A nanobody against an eel chemokine-like protein

A glutamate sits beside a lysine in a short loop between two strands of the target, a chemokine interleukin-8-like domain-containing protein from Anguilliformes, the eels. The sequence considered here may represent a single domain of that protein. All structures and binding outcomes described below are computational predictions, and none comes from an assay.

The target sequence is: MHNIWKCTMLVILLACGITAQLSKLRRPNKGTISCCQSVSKMPITYGVTGYKQQKANGRCVDAIIFYTEKGEVCSHPEAHWVKKKMNEVPMIP

The binder is a nanobody (VHH) of 115 residues, with the starting sequence: QVQLVESGGALVQPGGSLRLSCAASGFSVSRALMRWYRQAPGKEREWVAGMLGSSDSGSYEDSVKGRFTISRDDARNTVYLQMNSLKPEDTAVYYCNVIFGRIYWGQGTQVTVSS

Backbone model:
């Protein structure tokens, strides 16, 4: 019983922390993007209308920037779903 | 050709309501991704709400969910932001944004929530 309670509390704390961290990694950029300094492989599950490619330069990393109904999302260029999505929406100049 | 003109910003008390309008020209709002952004003094401009032209529902930033509603009137080619239960932290210049081939911004309308 004692060890089960300790394991349960640790699992709950780890799950809460992991969930919060994943939510932050999945969250669209709140501001307008001048450049992506980090990227995520998490799929976008909501409306996307276009993309822009960003080449690494200084603090900016290689990224695909998706324009979404929830703002801009910095996506990893090598994620499988990203390549498929880029074929579904136009590149924005 | 493409123009966005925001209006409806005002000074209101906490708990009050405002409706912002974004009158669009040069394209149909029903074919575009329409978004609202805001910029508080000394802060970066942040996304507030968005609506894809093919959708009847909007998406919202967490801090405004349940208080703000984005909608559109296709006949008037206008997008709205209904803001209820306003808080001092909602004080900002509100901008309309469209993605339709390119990225366009309106001039902004000032919303001030002060007790």
């Amino acid at each position: 019983m004692h060890n089960i309670w300790k394991c349960t509390m640790l699992v709950i704390l780890l799950a809460c922390g992991i969930t919060a961290q994943l939510s932050k990694l999945r969250r669209p950029n709140k501001g307008t993007i001048s450049c992506c300094q980090s990227v995520s492989k998490m799929p976008i599950t909501y409306g996307v209308t276009g993309y822009k490619q960003q080449k690494a330069n200084g603090r900016c990393v290689d990224a695909i920037i998706f324009y979404t109904e929830k703002g801009e999302v910095c996506s990893h260029p090598e994620a499988h779903w990203v390549k498929k999505k880029m074929n579904e929406v136009p590149m924005i100049p | 050709q493409v123009q966005l003109v925001e209006s409806g910003g005002a000074l209101v008390q906490p708990g009050g309501s405002l409706r912002l309008s974004c009158a669009a020209s040069g394209f149909s709002v029903s074919r575009a991704l329409m978004r609202w952004y805001r910029q508080a003094p000394g802060k970066e401009r942040e996304w507030v709400a968005g609506m894809l032209g093919s959708s009847d529902s909007g998406s919202y930033e967490d801090s405004v969910k349940g208080r703000f509603t984005i909608s559109r009137d296709d006949a008037r080619n206008t997008v709205y932001l209904q803001m209820n239960s306003l808080k001092p932290e909602d004080t900002a210049v509100y901008y309309c944004n469209v993605i339709f081939g390119r990225i366009y911004w309106g001039q902004g309308t000032q919303v001030t929530v002060s007790s």

Residues are numbered sequentially along each chain, without an antibody numbering scheme. Each variant carries one replacement in the binder and is compared with the parent, the best design up to that point. The starting design has no reliably modelled position on the target.

The replacement L33N, in CDR1, ranks lower than the starting design. It exchanges a hydrophobic side chain for a polar amide of similar size. Neither design can be placed on the target with confidence, so no particular contact accounts for the difference, and leucine stays.

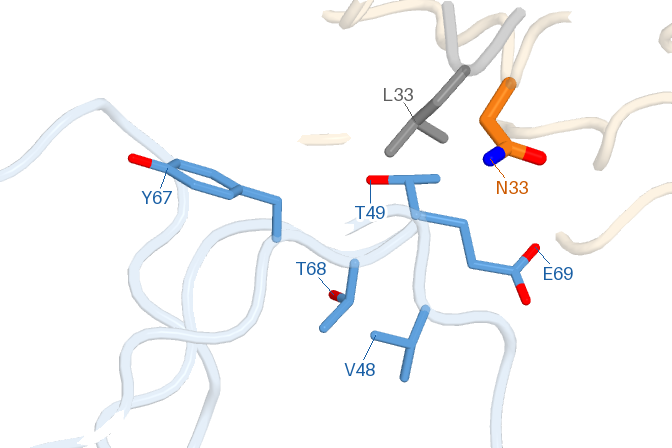
Binder replacement L33N, with the old side chain in gray, the new one in orange, and target residues V48, T49, Y67, T68 and E69 in blue. Dashes in these pictures mark polar contacts in a single prediction; the text counts only contacts that most of the models share.

In CDR3, I99F is computed to be unfavorable. Phenylalanine keeps the position hydrophobic but puts a broad aromatic ring in place of a compact, branched chain. The binding mode is uncertain both before and after, which leaves the cause open.

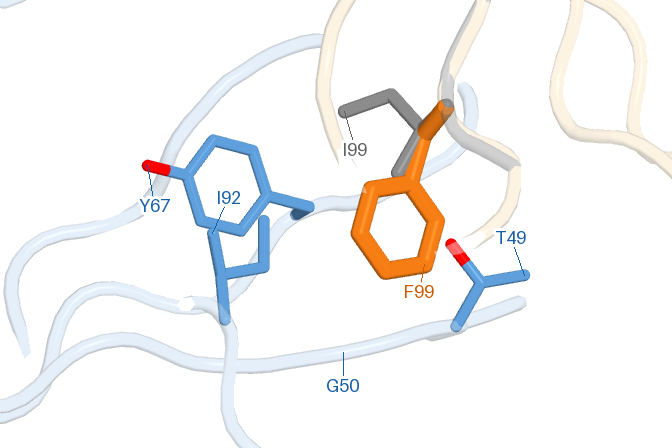
Binder replacement I99F near target residues T49, G50, Y67 and I92.

With I99L, predicted affinity also decreases. Leucine has the same volume as isoleucine and branches one carbon farther from the backbone. Together with the phenylalanine result, this may indicate a preference for the shape of isoleucine, though there is no dependable complex against which to check the idea. I99 is retained.

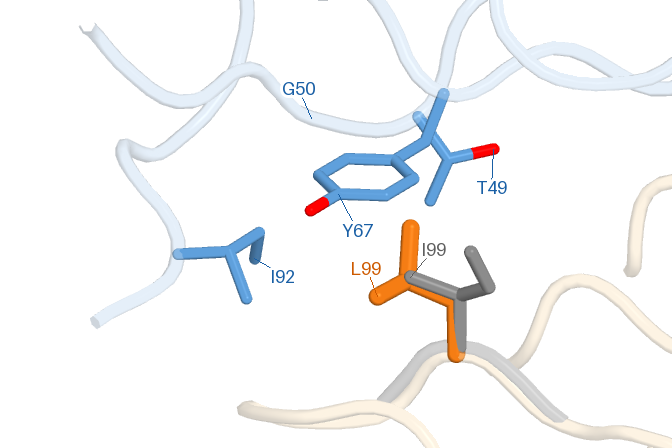
Binder replacement I99L near target T49, G50, Y67 and I92, with the parent superimposed on the variant's pose.

G50R, in the binder's CDR2, ranks lower. A long, positively charged side chain appears where there was none, yet the nanobody still lacks a well-defined pose. Contacts cannot explain the result, and the starting design remains the parent.

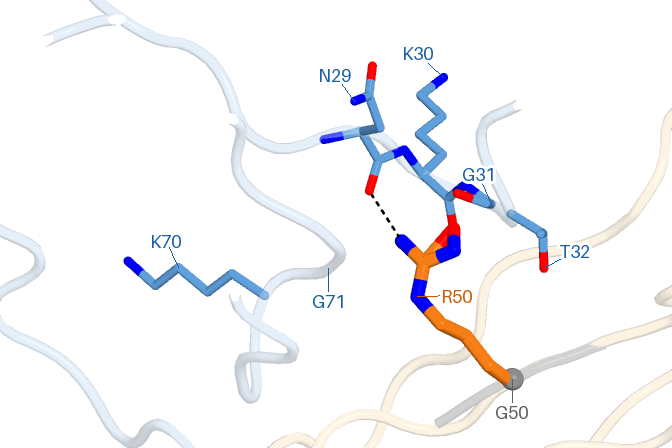
Binder replacement G50R near target N29, K30, G31, T32, K70 and G71, with the parent superimposed on the variant's pose.

With S59R, also in CDR2, predicted affinity increases greatly. The nanobody now adopts a confidently modelled pose, in which R59 lies against target E69 and K70 and forms a salt bridge with E69. Serine is short and neutral, whereas arginine has both the reach and the charge to pair with this loop glutamate, and that pairing probably helps fix the binder's orientation. This variant becomes the parent.

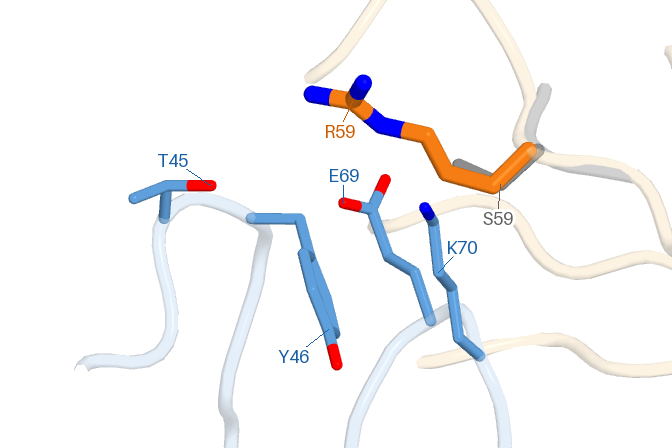
Binder replacement S59R beside target T45, Y46, E69 and K70.

The CDR1 replacement R31L leaves predicted affinity about the same. Neither arginine nor leucine makes a persistent contact with the target, which may be why so large a change in chemistry matters so little. The parent keeps R31.

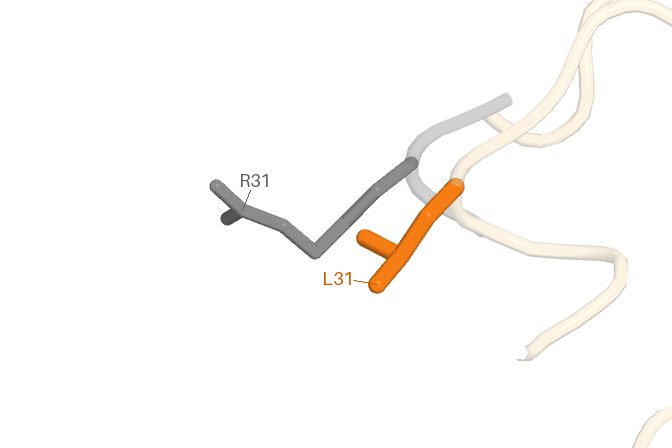
Binder replacement R31L, with no target residue close enough to be drawn.

R59I ranks far lower than the parent. The arginine's salt bridge to target E69 is removed, and the variant no longer settles into a reliable pose. Isoleucine offers hydrophobic surface but is shorter and uncharged, so nonpolar bulk alone appears insufficient opposite this charged loop. R59 is kept.

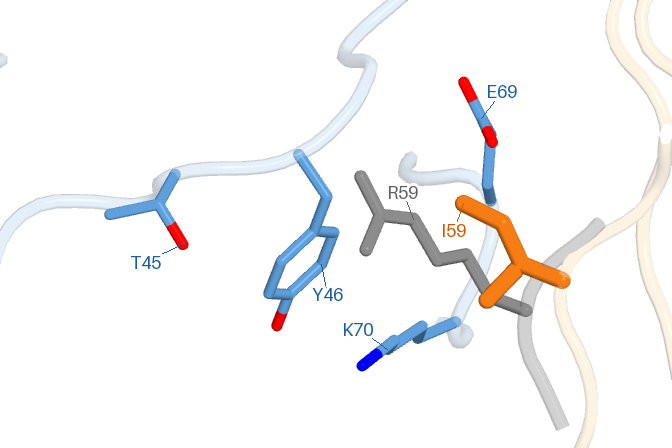
Binder replacement R59I beside target T45, Y46, E69 and K70.

G101S, in CDR3, is computed to be roughly neutral. Glycine only grazes I92 and P93 at the end of the target chain, and serine does the same. The added hydroxyl seems to find no useful partner, and the replacement is not carried forward.

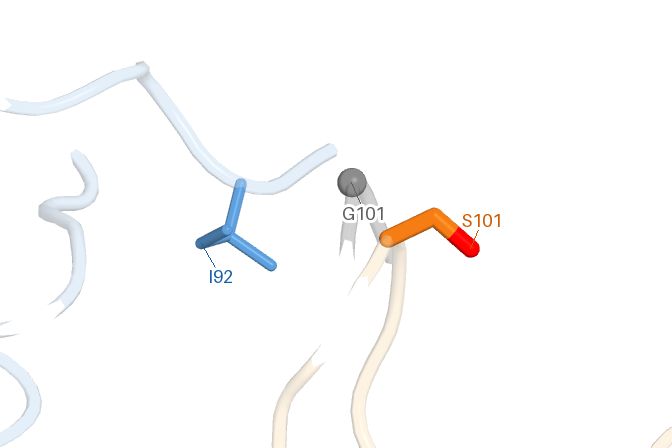
Binder replacement G101S near target I92.

For L33M, in CDR1, predicted affinity is higher. Leucine rests against target T49, T68 and E69, and methionine preserves those contacts while also reaching V48. Its longer, unbranched side chain plausibly adapts better to the surface where the strands meet the loops. A preference for nonpolar packing would also fit the lower rank of asparagine, although that variant had no defined pose. M33 joins R59 in the parent.

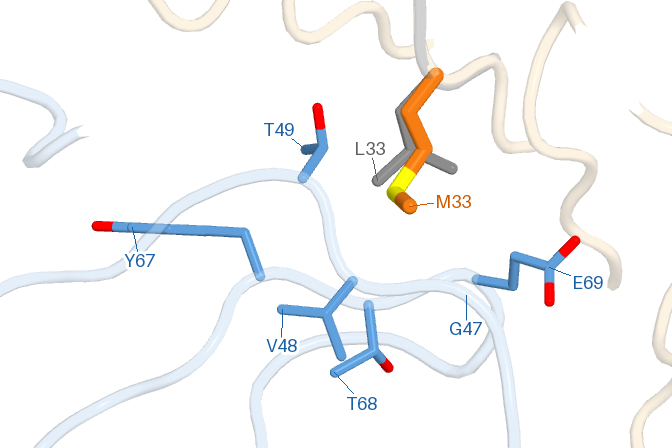
Binder replacement L33M among target G47, V48, T49, Y67, T68 and E69, with the parent superimposed on the variant's pose.

S28T ranks about level with the parent. Threonine adds a methyl group at a CDR1 position where neither side chain steadily engages the target, so the interface presumably has little to gain or lose. Serine stays.

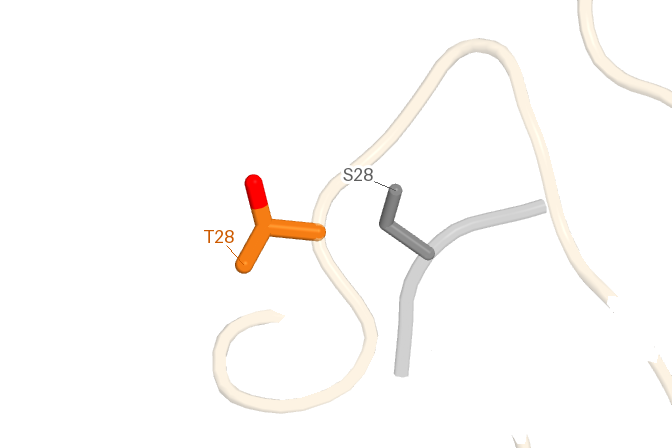
Binder replacement S28T, with no target residue near enough to appear.

With R35Q, in CDR1, predicted affinity decreases sharply. In the parent, R35 donates a hydrogen bond to the backbone of target T68 and forms a salt bridge with target E72, whereas the variant cannot be placed with confidence. Glutamine can form hydrogen bonds, but it lacks the length and positive charge that these strand residues appear to require. The arginine is retained.

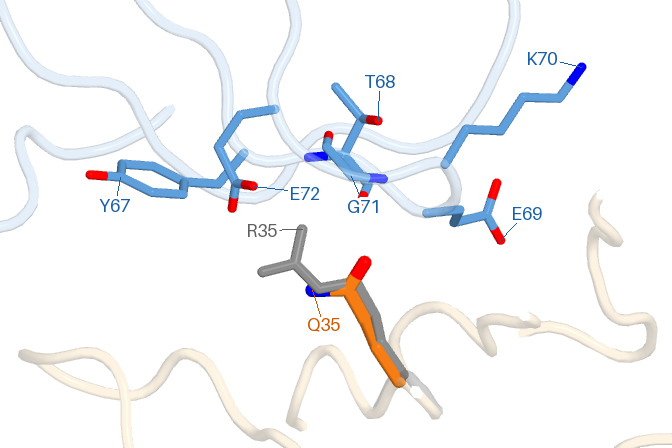
Binder replacement R35Q near target Y67, T68, E69, K70, G71 and E72, with the variant superimposed on the parent's pose.

G101A produces no appreciable change in predicted affinity. Like glycine and serine at this CDR3 position, alanine merely brushes target I92 and P93. These small residues seem interchangeable at the margin of the interface, and the parent keeps glycine.

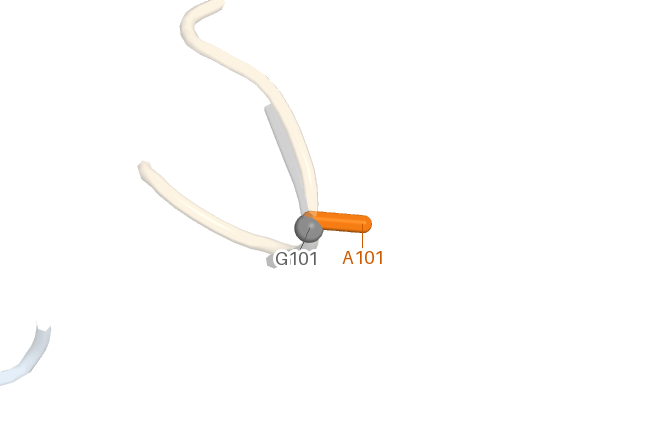
Binder replacement G101A, with no target residue close enough to be drawn.

At the neighboring CDR3 position, R102P is computed to be strongly unfavorable. The arginine makes only glancing contact with target I92, yet the proline variant loses its defined pose. So marginal a contact does not explain the result. Proline restricts the backbone and removes an amide hydrogen, so it may distort CDR3 and displace other residues of that loop. R102 stays.

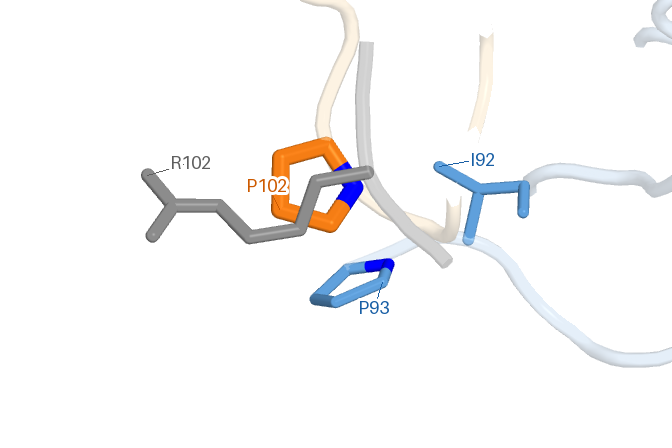
Binder replacement R102P near target I92 and P93, with the variant superimposed on the parent's pose.

M51A, in CDR2, ranks about the same as the parent. Both side chains are only just in contact with target E69. Elsewhere, binder M33 gains contact with target Y67, and binder L52 with target G47, without a net benefit. The long side chain at position 51 appears dispensable for the modelled interface, but the replacement is not adopted.

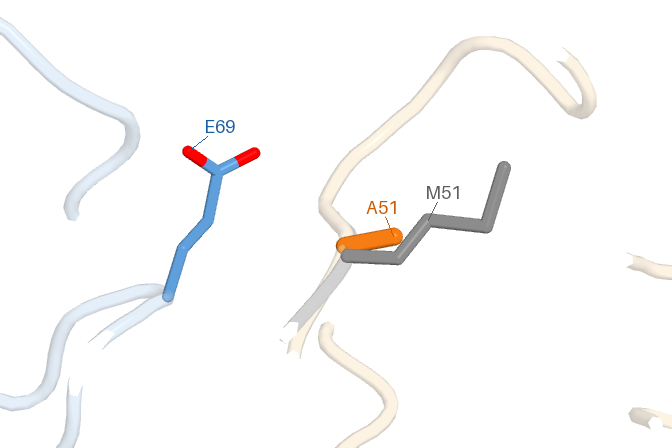
Binder replacement M51A near target E69.

For R59H, predicted affinity is lower. In the current parent, R59 lies against target Y46, E69 and K70 and forms its salt bridge with E69. Histidine still touches E69 and K70, but loses Y46 and substitutes a hydrogen bond to E69 for the salt bridge, while binder M33 gains contact with target Y67. The penalty is smaller than that of isoleucine in the earlier parent, suggesting that a polar, mostly neutral ring recovers part of what arginine provides. R59 is again retained.

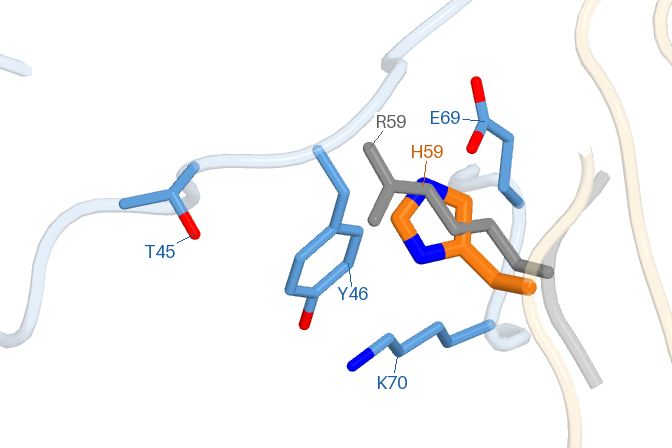
Binder replacement R59H beside target T45, Y46, E69 and K70.

The CDR2 replacement L52A leaves the ranking essentially unchanged. Alanine still touches target E69, although the hydrogen bond from the backbone of position 52 to that glutamate disappears. Binder M33 picks up target G47, and binder R59 loses target Y46. These shifts may offset one another or simply matter little, and leucine stays.

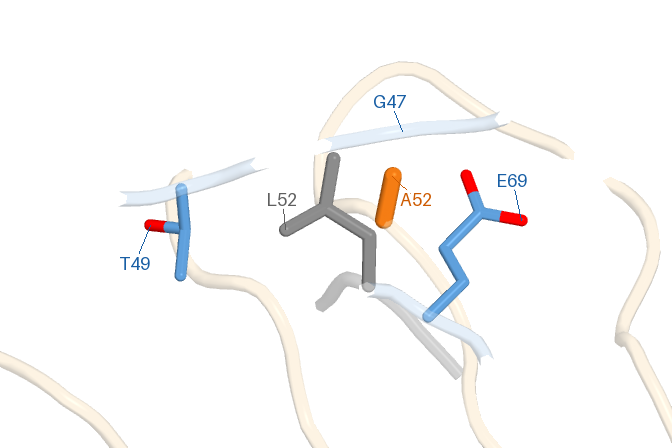
Binder replacement L52A near target G47, T49 and E69.

M34L, in CDR1, is computed to be favorable. Neither residue makes steady contact with the target, so the effect is presumably indirect. The binder's framework gains backbone-to-backbone hydrogen bonds, from R45 to target T32 and from W47 to target K30. Binder L52 also meets target G47, while R59 loses contact with target Y46. Position 34 usually points into the core of a nanobody, where leucine may adjust the packing enough to seat the framework better against the target. L34 is carried into the parent.

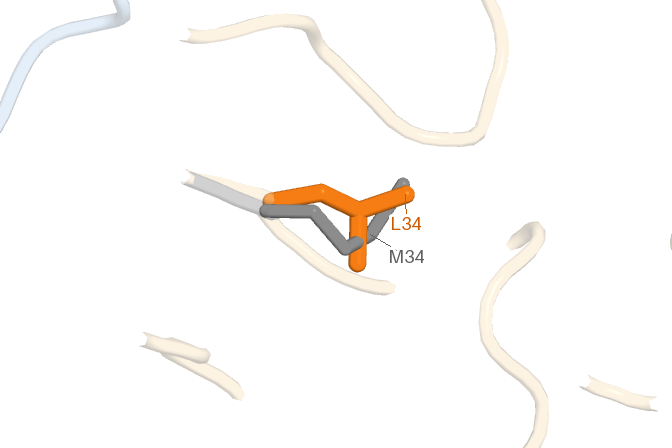
Binder replacement M34L, with no target residue near enough to appear.

R35N ranks far lower than this parent. The arginine's hydrogen bond to the target T68 backbone and its salt bridge with target E72 give way to an uncertain binding mode. Asparagine is neutral and even shorter than glutamine, and the similar outcomes of both amides support the inference that this position needs reach, positive charge or both.

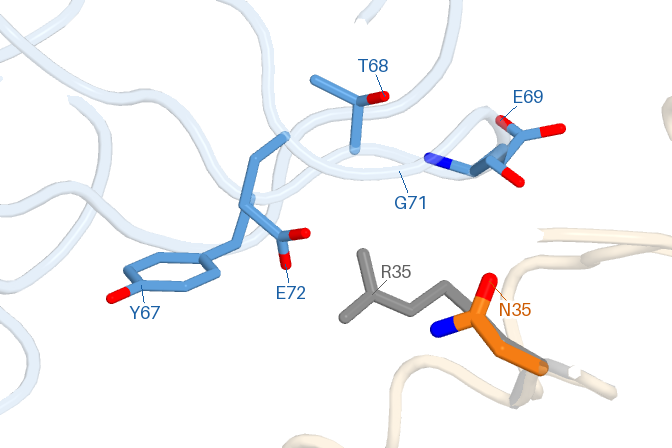
Binder replacement R35N near target Y67, T68, E69, G71 and E72, with the variant superimposed on the parent's pose.

The best design overall combines S59R, L33M and M34L. It ranks far higher than the starting design and has a confidently predicted interface.

Its sequence is: QVQLVESGGALVQPGGSLRLSCAASGFSVSRAMLRWYRQAPGKEREWVAGMLGSSDSGRYEDSVKGRFTISRDDARNTVYLQMNSLKPEDTAVYYCNVIFGRIYWGQGTQVTVSS

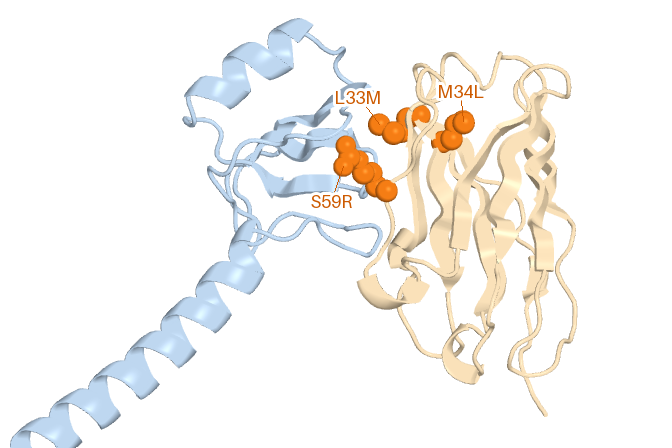
The whole final complex, with the target in pale blue, the binder in pale orange, and the side chains changed by L33M, M34L and S59R as orange spheres.

Above all, the predictions favor a binder that meets the target's glutamates with long, positively charged side chains. Binder R59 pairs with target E69, and binder R35 pairs with target E72 while holding the backbone of T68. Placement seems to matter as much as charge, since arginine at binder position 50 lowers the rank of the starting design. Nearby, position 33 favors a flexible, nonpolar methionine against target V48, T49, T68 and E69, and position 34 favors leucine, apparently in a supporting role. In CDR3, I99 and I103 cover target Y67 and I92, with I99 also reaching T49, an arrangement suited to aliphatic side chains.

The framework supplies much of the remaining modelled interface, though no variant tests these positions. Binder Y37 forms a hydrogen bond with target E72 and, along with binder W105, lies against target T32. Binder R45 and W47 pair through their backbones with target T32 and K30, respectively, and W47 also rests on target K30, E69 and K70 and bonds to the E69 backbone. The binder's acidic E61 and D62 form salt bridges with target K30 and R27, respectively.

The replacements examined at binder positions 28, 31, 51, 52 and 101 make little computed difference. The predictions disfavor shorter, neutral side chains at 35 and 59 and proline at 102 and, with less structural support, asparagine at 33 and leucine or phenylalanine at 99. What they favor is arginine facing each of the site's glutamates, E69 and E72, with closely fitting nonpolar side chains alongside.